Client: This site on the ATP-binding component of an ABC superfamily cystine transporter mixes oily side chains with charged and polar ones. How does a binder cover the former while giving the latter partners?

The target is: MISLNGINKYFQDNHVLKDISLQLPKGSVTALIGPSGSGKSTLLRCLNLLETPQSGSITLDQETLAFNGKPLRTRDIQRISRQTGMVFQNFSLFPHKTVLENITEGLLVVHKWSKGDAVARAETLLEKVGLLHKRDVMPATLSGGQQQRVAIARALAPSPKVLLCDEPTSALDPELSAEVVAVLKQLAEEGTTMLMATHDLRLAASVASHTIFLEAGEIIETGDSAQLFRHPQKARTAQYIATLTGGLSAVGQV

The starting 65-residue minibinder is: MYEELQDKILEKAEKLNAKQLKVFFGGPVKKETAKNALWYYIVQISDEEALKKLEKEVEKVRKIK

Backbone model:
Amino acid sequence: MISLNGINKYFQDNHVLKDISLQLPKGSVTALIGPSGSGKSTLLRCLNLLETPQSGSITLDQETLAFNGKPLRTRDIQRISRQTGMVFQNFSLFPHKTVLENITEGLLVVHKWSKGDAVARAETLLEKVGLLHKRDVMPATLSGGQQQRVAIARALAPSPKVLLCDEPTSALDPELSAEVVAVLKQLAEEGTTMLMATHDLRLAASVASHTIFLEAGEIIETGDSAQLFRHPQKARTAQYIATLTGGLSAVGQV
Amino acid sequence: MYEELQDKILEKAEKLNAKQLKVFFGGPVKKETAKNALWYYIVQISDEEALKKLEKEVEKVRKIK
């Protein structure tokens, strides 16, 4: 089970996440939607401990970490963050390392795998994302869509309990976005547990079975993605969807 | 301990400007996103030799004008 319980996050006097509780069903993809400034990226960063909440708890299967307002020990951060994979909006690949080396780095350095095992894992993942033939090139030679697929492979390499995606297609044009969406859909069909922050309702509808609408640090509505997009129960959810679709129902666009 | 070395590297990385972060990450990056990605990677490393190597890489980038 992967859950957040009573998470509160402040930046000085700014209460960015307000008593957030949620559960991520294992083997499913959850979309996190909401306007800019709603706290979506902060929520992702709390789950992998890039940000430390002031109160509440995080549970990853059998491991629970509670927050009491004090700084975390590095070992507690490592214990949780090593079980997550993170896909950043801007790829964040190391330019002085090949595609293969970017994927194997964490396996070798963080997880202490043998080189043979790390390379075999990385090649399997590159095959999955359609880039095995690019294993020995540098990231600068790749399109943005190719770089993001490499970043996805890198995040998957240690077999994380949850894959966290922060706006995975927002920096890409539609053609390159389609390549990344196809990989995310494949991962969803294979039962990858994923939490994905996105403004793209088509991406959310196509990849995620569950959706959470976050606004001003509060969960406004949660539910099955198809139901939430077609028949939102909260007026604020309906208004947000209408703003993004120009007043049209999301039904015809999924 | 590797924790002190992590903190030292993070402190140096915090001072990188957008141009230096672009060199380090090989492309246009938002400063905040690049710092988060680097922080996320560094905090997972407990191998002192690996951290010392990374510190050298960050220091090289810091000297680029």

Consultant: It begins by laying its third helix across the site. All structures and outcomes here are computed, not measured. Edits always name binder residues.

Client: The first round is V43I/S46D. V43 rests on target I77, its backbone hydrogen-bonding to Q78, while S46 grazes Q78 and R82. Keep or drop?

Consultant: Keep it; predicted binding improves, making this the current lead. I43 preserves valine's contacts. D46 forms salt bridges with target R82 and K112, displacing binder D47 from K112. An acid between these bases plausibly helps, though neither edit is isolated.

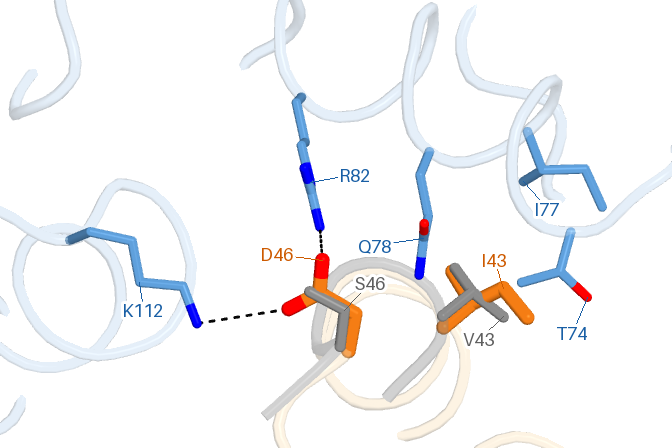
V43I/S46D near target I77, Q78, R82 and K112, with old side chains gray, new ones orange and target residues blue. Each close-up shows one of several predicted models, with close polar atoms joined by dashes; the text goes by what most predictions agree on, which may be fewer bonds.

Client: Next is T33S/N36D/W39F. T33 touches target F88, N36 skims R45, L50 and F88, and W39 covers L49, L50 and I77. Does binding get worse or better?

Consultant: Much better, most likely, and all three carry forward. S33 hydrogen-bonds to target N90, and D36 pairs with R45 while nestling against L50 and F88. F39 only brushes L50, so the new polar partnerships probably outweigh the lost tryptophan packing.

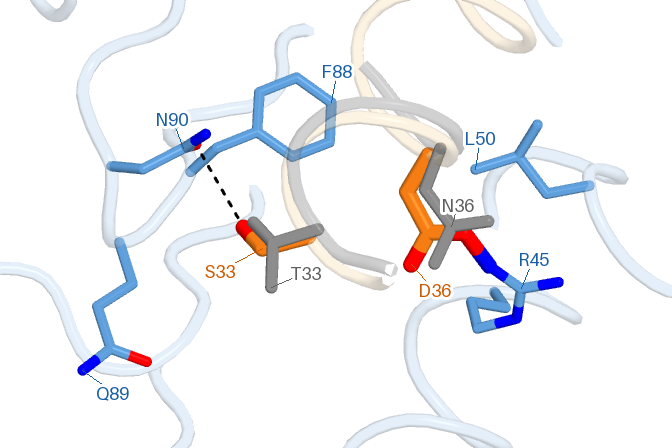
N36D and T33S beside target R45, L50, F88, Q89 and N90.

Client: In V23A/K30L/A34M, V23 has no lasting contact, K30 leans on target Q89, and A34 grazes N90 and S92. Beneficial, detrimental or neutral?

Consultant: Beneficial, by prediction, so the current lead takes them. L30 and M34 both meet target N90, while A23 skims P95. Binder P28 now rests on N90 and F91, and G26 bonds backbone to backbone with L93, although F24 loosens from F94. A better-seated binder loop may explain the gain.

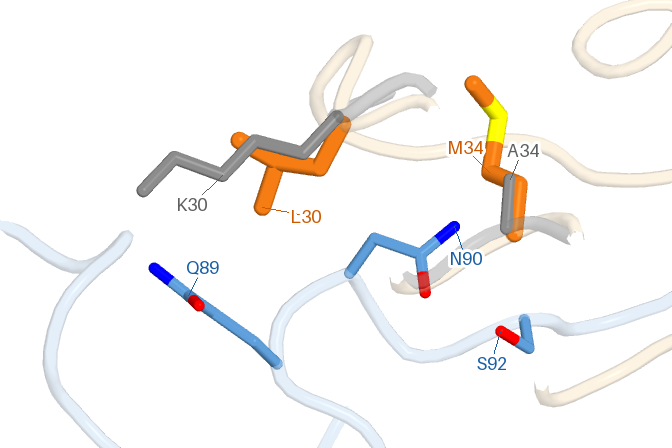
K30L and A34M with target Q89, N90 and S92.

Client: Now A37T/Y41W. A37 sits against target F88; Y41 lies on F94 and hydrogen-bonds to E105. Is binding impaired?

Consultant: Yes, severely in the model, so both are dropped. T37 adds a hydrogen bond to target S92, but W41 loses E105, and the new G26 and P28 contacts disappear. Extra bulk may shift the binder, and tryptophan lacks tyrosine's hydroxyl.

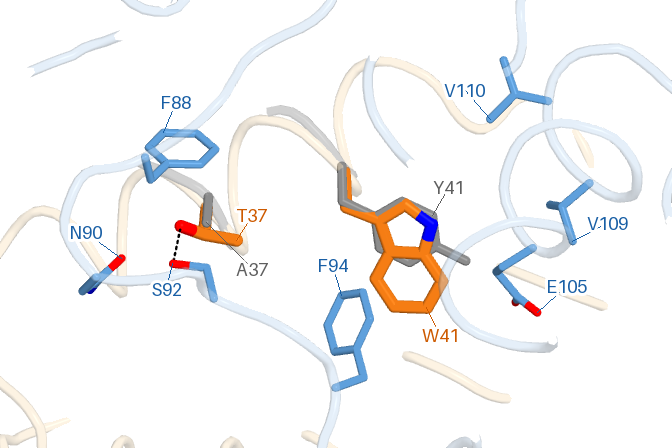
Y41W and A37T among target F88, S92, F94 and E105.

Client: With I9L/M34A/Q44R, I9 makes no regular contact, M34 touches target N90, and Q44 lies against R82 and V110, its backbone bonded to R82. Worse or better?

Consultant: Worse, as computed; the current lead stays. R44 keeps those contacts and reaches target S81 and H111. However, A34 leaves N90, and binder P28 and S33 lose contacts there too. Methionine may support that corner, though arginine beside target R82 could also cost something.

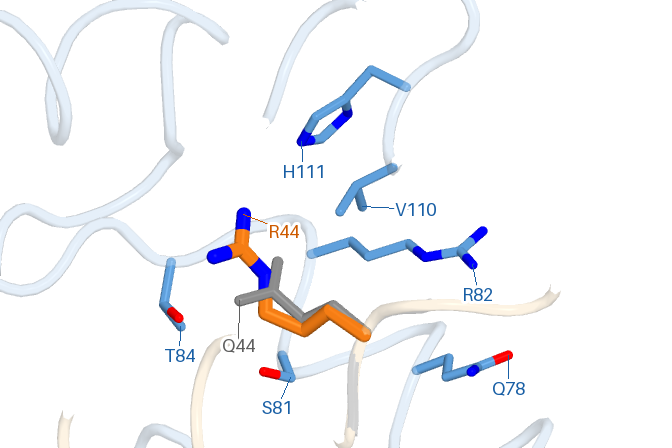
Q44R near target S81, R82, V110 and H111.

Client: Quick check on F24I/V29D/K53R, where F24 skims target L93, F94 and P95 and the others make no persistent contact: gain, loss or wash?

Consultant: A predicted gain, and this becomes the current lead. I24 skims the same residues, and D29 and R53 stay clear, so the contacts don't explain it.

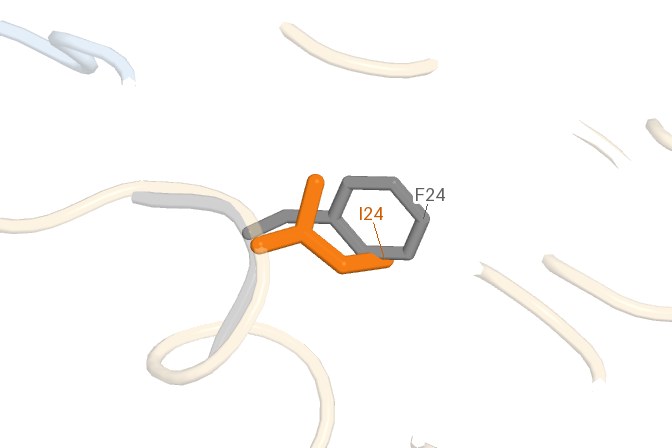
F24I, with no target residue close enough to draw.

Client: K8R/E59D/K65R changes residues that have no stable hold on the target. Would you keep it?

Consultant: Either way; predicted binding hardly shifts, so the current lead stands. The replacements preserve charge and remain off the interface.

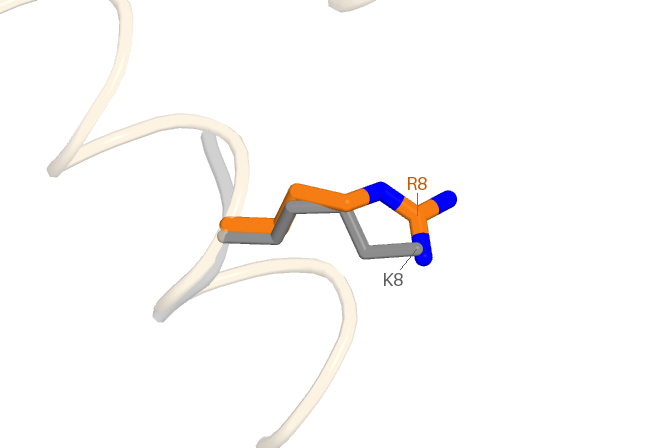
K8R, with no target residue near enough to show.

Client: K8R/I9L/K65R also involves residues away from the interface. Does binding get worse or better?

Consultant: Most likely neither, and nothing carries forward. None gains a contact. This suggests that I9L contributes little to the earlier I9L/M34A/Q44R loss.

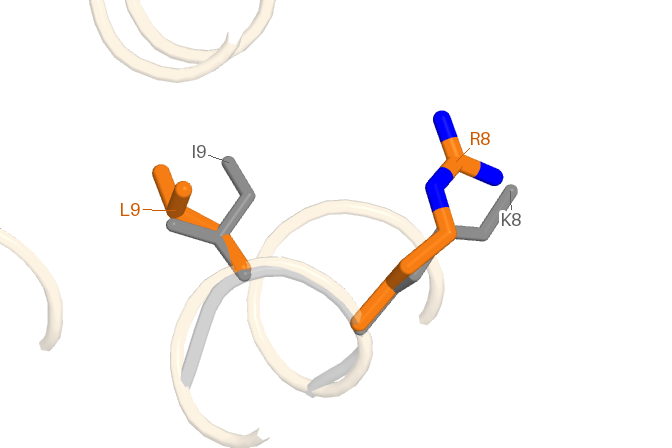
K8R and I9L, with no target residue in drawing range.

Client: Take S33N/D36Q/Q44I. S33 hydrogen-bonds to target Q89 and N90. D36 pairs with R45 and touches L50 and F88, though it sits near the like-charged D166. Q44 meets R82 and V110. Which label fits?

Consultant: Strongly detrimental in the prediction, so it is discarded. N33 bonds to target Q89 but no longer N90, Q36 touches R45 without a salt bridge, and I44 keeps only V110. Binder Y40 also loses a hydrogen bond to T84. Any relief from D166 apparently fails to offset these losses.

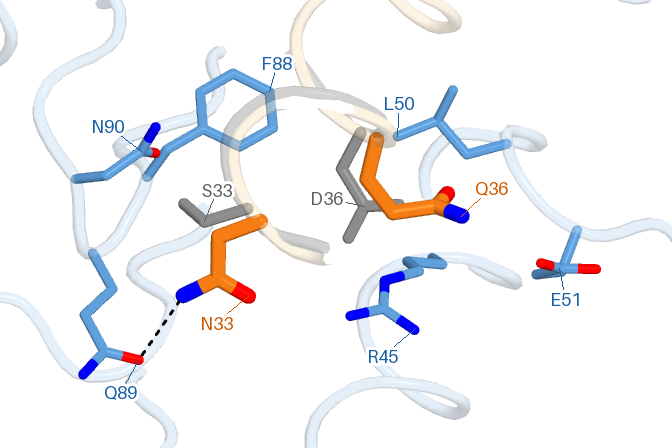
S33N and D36Q facing target R45, L50, F88, Q89 and N90.

Client: In D36V/Y41R/I43D, D36 holds target R45, Y41 engages F94, E105 and V110, and I43 covers I77. Is binding impaired?

Consultant: Yes, predicted binding falls sharply, and the edits are dropped. No reliable bound arrangement emerges, so new contacts are unknown. Removing a salt bridge while putting charges against oily residues is a plausible cause.

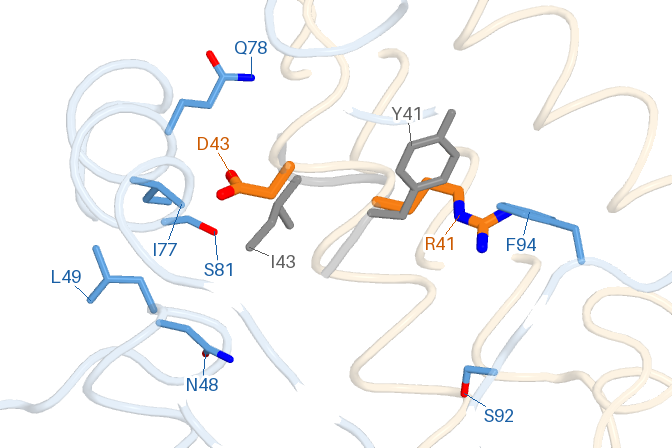
Y41R and I43D laid onto the earlier design's pose, near target I77, Q78, S92 and F94.

Client: For Q6Y/A37R/I45W, Q6 grazes target T74 and Q78, A37 abuts F88, and I45 rests on V109 with its backbone bonded to Q78. Worse or better?

Consultant: Far worse, by prediction; the current lead remains. The model cannot place this variant with confidence. Every replacement is larger, so crowding is a reasonable guess, particularly where alanine meets target F88.

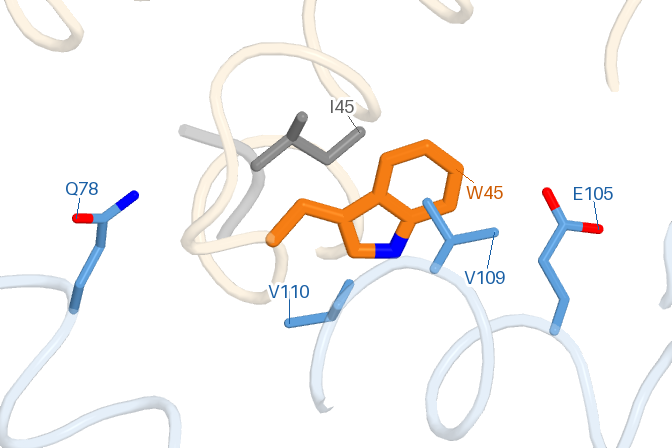
I45W with target Q78, E105, V109 and V110.

Client: Neither residue in E59D/K65R regularly meets the target. Gain, loss or wash?

Consultant: A computed wash, so neither is adopted. Both keep their charge and still find no partner on the target.

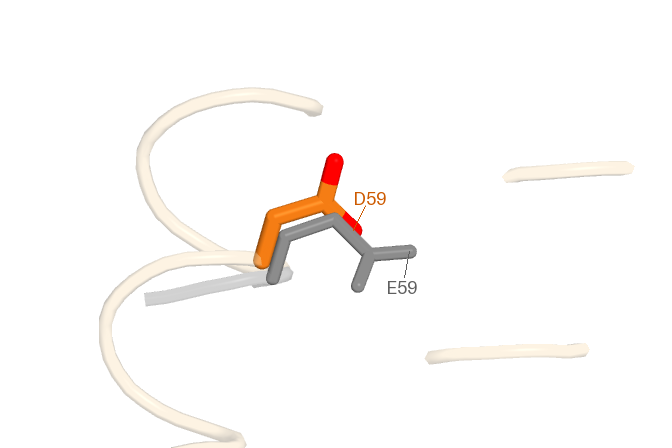
E59D, with no target residue close enough to appear.

Client: Consider Y2M/G26D/Q44L. Y2 lies on target T74 and hydrogen-bonds to Q78, G26 bonds to the L93 backbone, and Q44 holds R82 and V110. Keep or drop?

Consultant: Drop it; predicted binding suffers. D26 retains the L93 bond and adds target P95 and A140. But M2 disengages, L44 loses the backbone bond to R82, and binder D46 releases K112. Those losses seem to outweigh the additions.

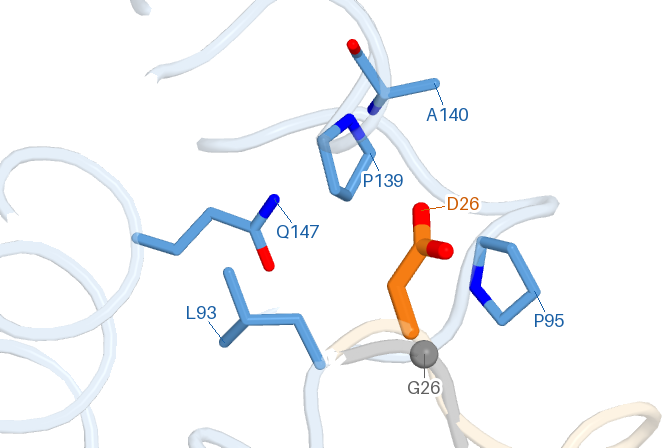
G26D near target L93, P95 and A140.

Client: With Y2S/Q6K/F25H, Y2 engages target T74 and Q78, Q6 brushes both, and F25 spreads over S92, L93 and F94. Does binding get worse or better?

Consultant: Much worse, most likely, so it is set aside. S2 loses contact, while K6 still only brushes the target. H25 hydrogen-bonds to the S92 backbone but gives up L93. Shedding aromatic packing in two places probably contributes.

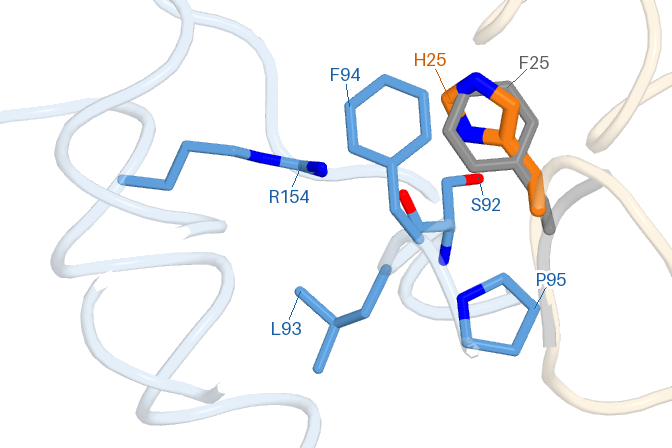
F25H against target S92, L93 and F94.

Client: Then G27P/P28S/Q44M. G27 skims target N90, F91 and Q147; P28 nestles among N90, F91 and A171; Q44 meets R82 and V110. Beneficial, detrimental or neutral?

Consultant: Highly detrimental, as modelled, and not retained. M44 preserves glutamine's contacts, but P27 makes none, S28 only grazes N90, and binder F25 and G26 let go of L93. Moving the rigid proline probably reshapes the loop.

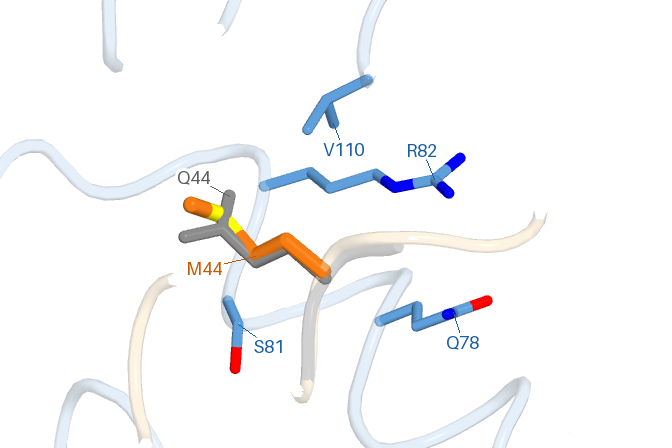
Q44M beside target S81, R82 and V110.

Client: In E3M/F25Y/Y40H, E3 touches target T74 and F25 covers S92, L93 and F94. Y40 sits among N48, L50, M86 and F88, hydrogen-bonding to T84's side chain and backbone. Is binding impaired?

Consultant: Yes, in the prediction, so these edits go too. M3 and Y25 keep their predecessors' contacts. H40 keeps its packing but misses the T84 backbone, perhaps because it is shorter, and binder Y2 leaves T74.

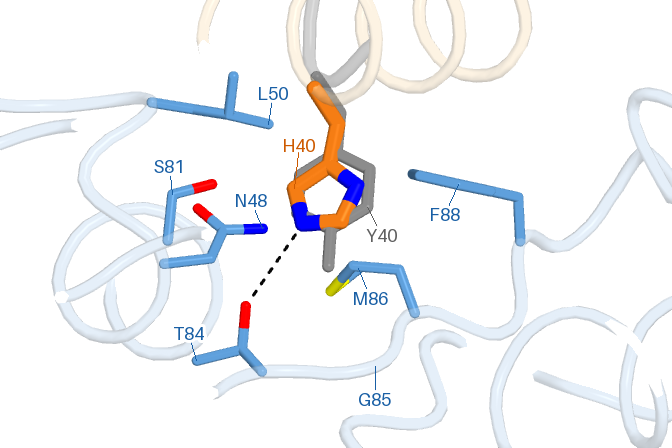
Y40H among target N48, L50, T84, M86 and F88.

Client: Which design comes out best?

Consultant: The one combining V43I/S46D, T33S/N36D/W39F, V23A/K30L/A34M and F24I/V29D/K53R. Its predicted binding is far better than the start's, with a confidently modelled interface.

Its sequence is: MYEELQDKILEKAEKLNAKQLKAIFGGPDLKESMKDALFYYIIQIDDEEALKRLEKEVEKVRKIK

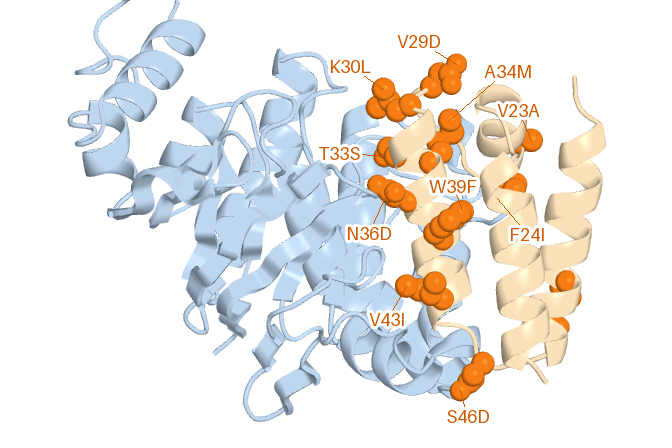
The final complex, with the target pale blue, the binder pale orange and side chains that differ from the start as orange spheres.

Client: What does this target want from a binder?

Consultant: Edits come in groups, so individual preferences are inferences. The predictions favor acids at binder 36 and 46, facing target R45 and R82/K112. They favor tyrosines at 40 and 41, whose rings cover the F88 and F94 patches while their hydroxyls reach T84 and E105. Position 33 suits a small hydrogen-bonding residue, 37 stays small, 43 and 45 are aliphatic, and 44 remains glutamine.

Around that helix, they favor Y2 by target T74 and Q78, an intact F25–G26–G27–P28 loop, and nonpolar L30 and M34 near N90. Avoid bulk at 37, charges against oily patches, and trading an established network for a stray new hydrogen bond. Conservative swaps at 8, 9, 59 and 65 are expected to change little.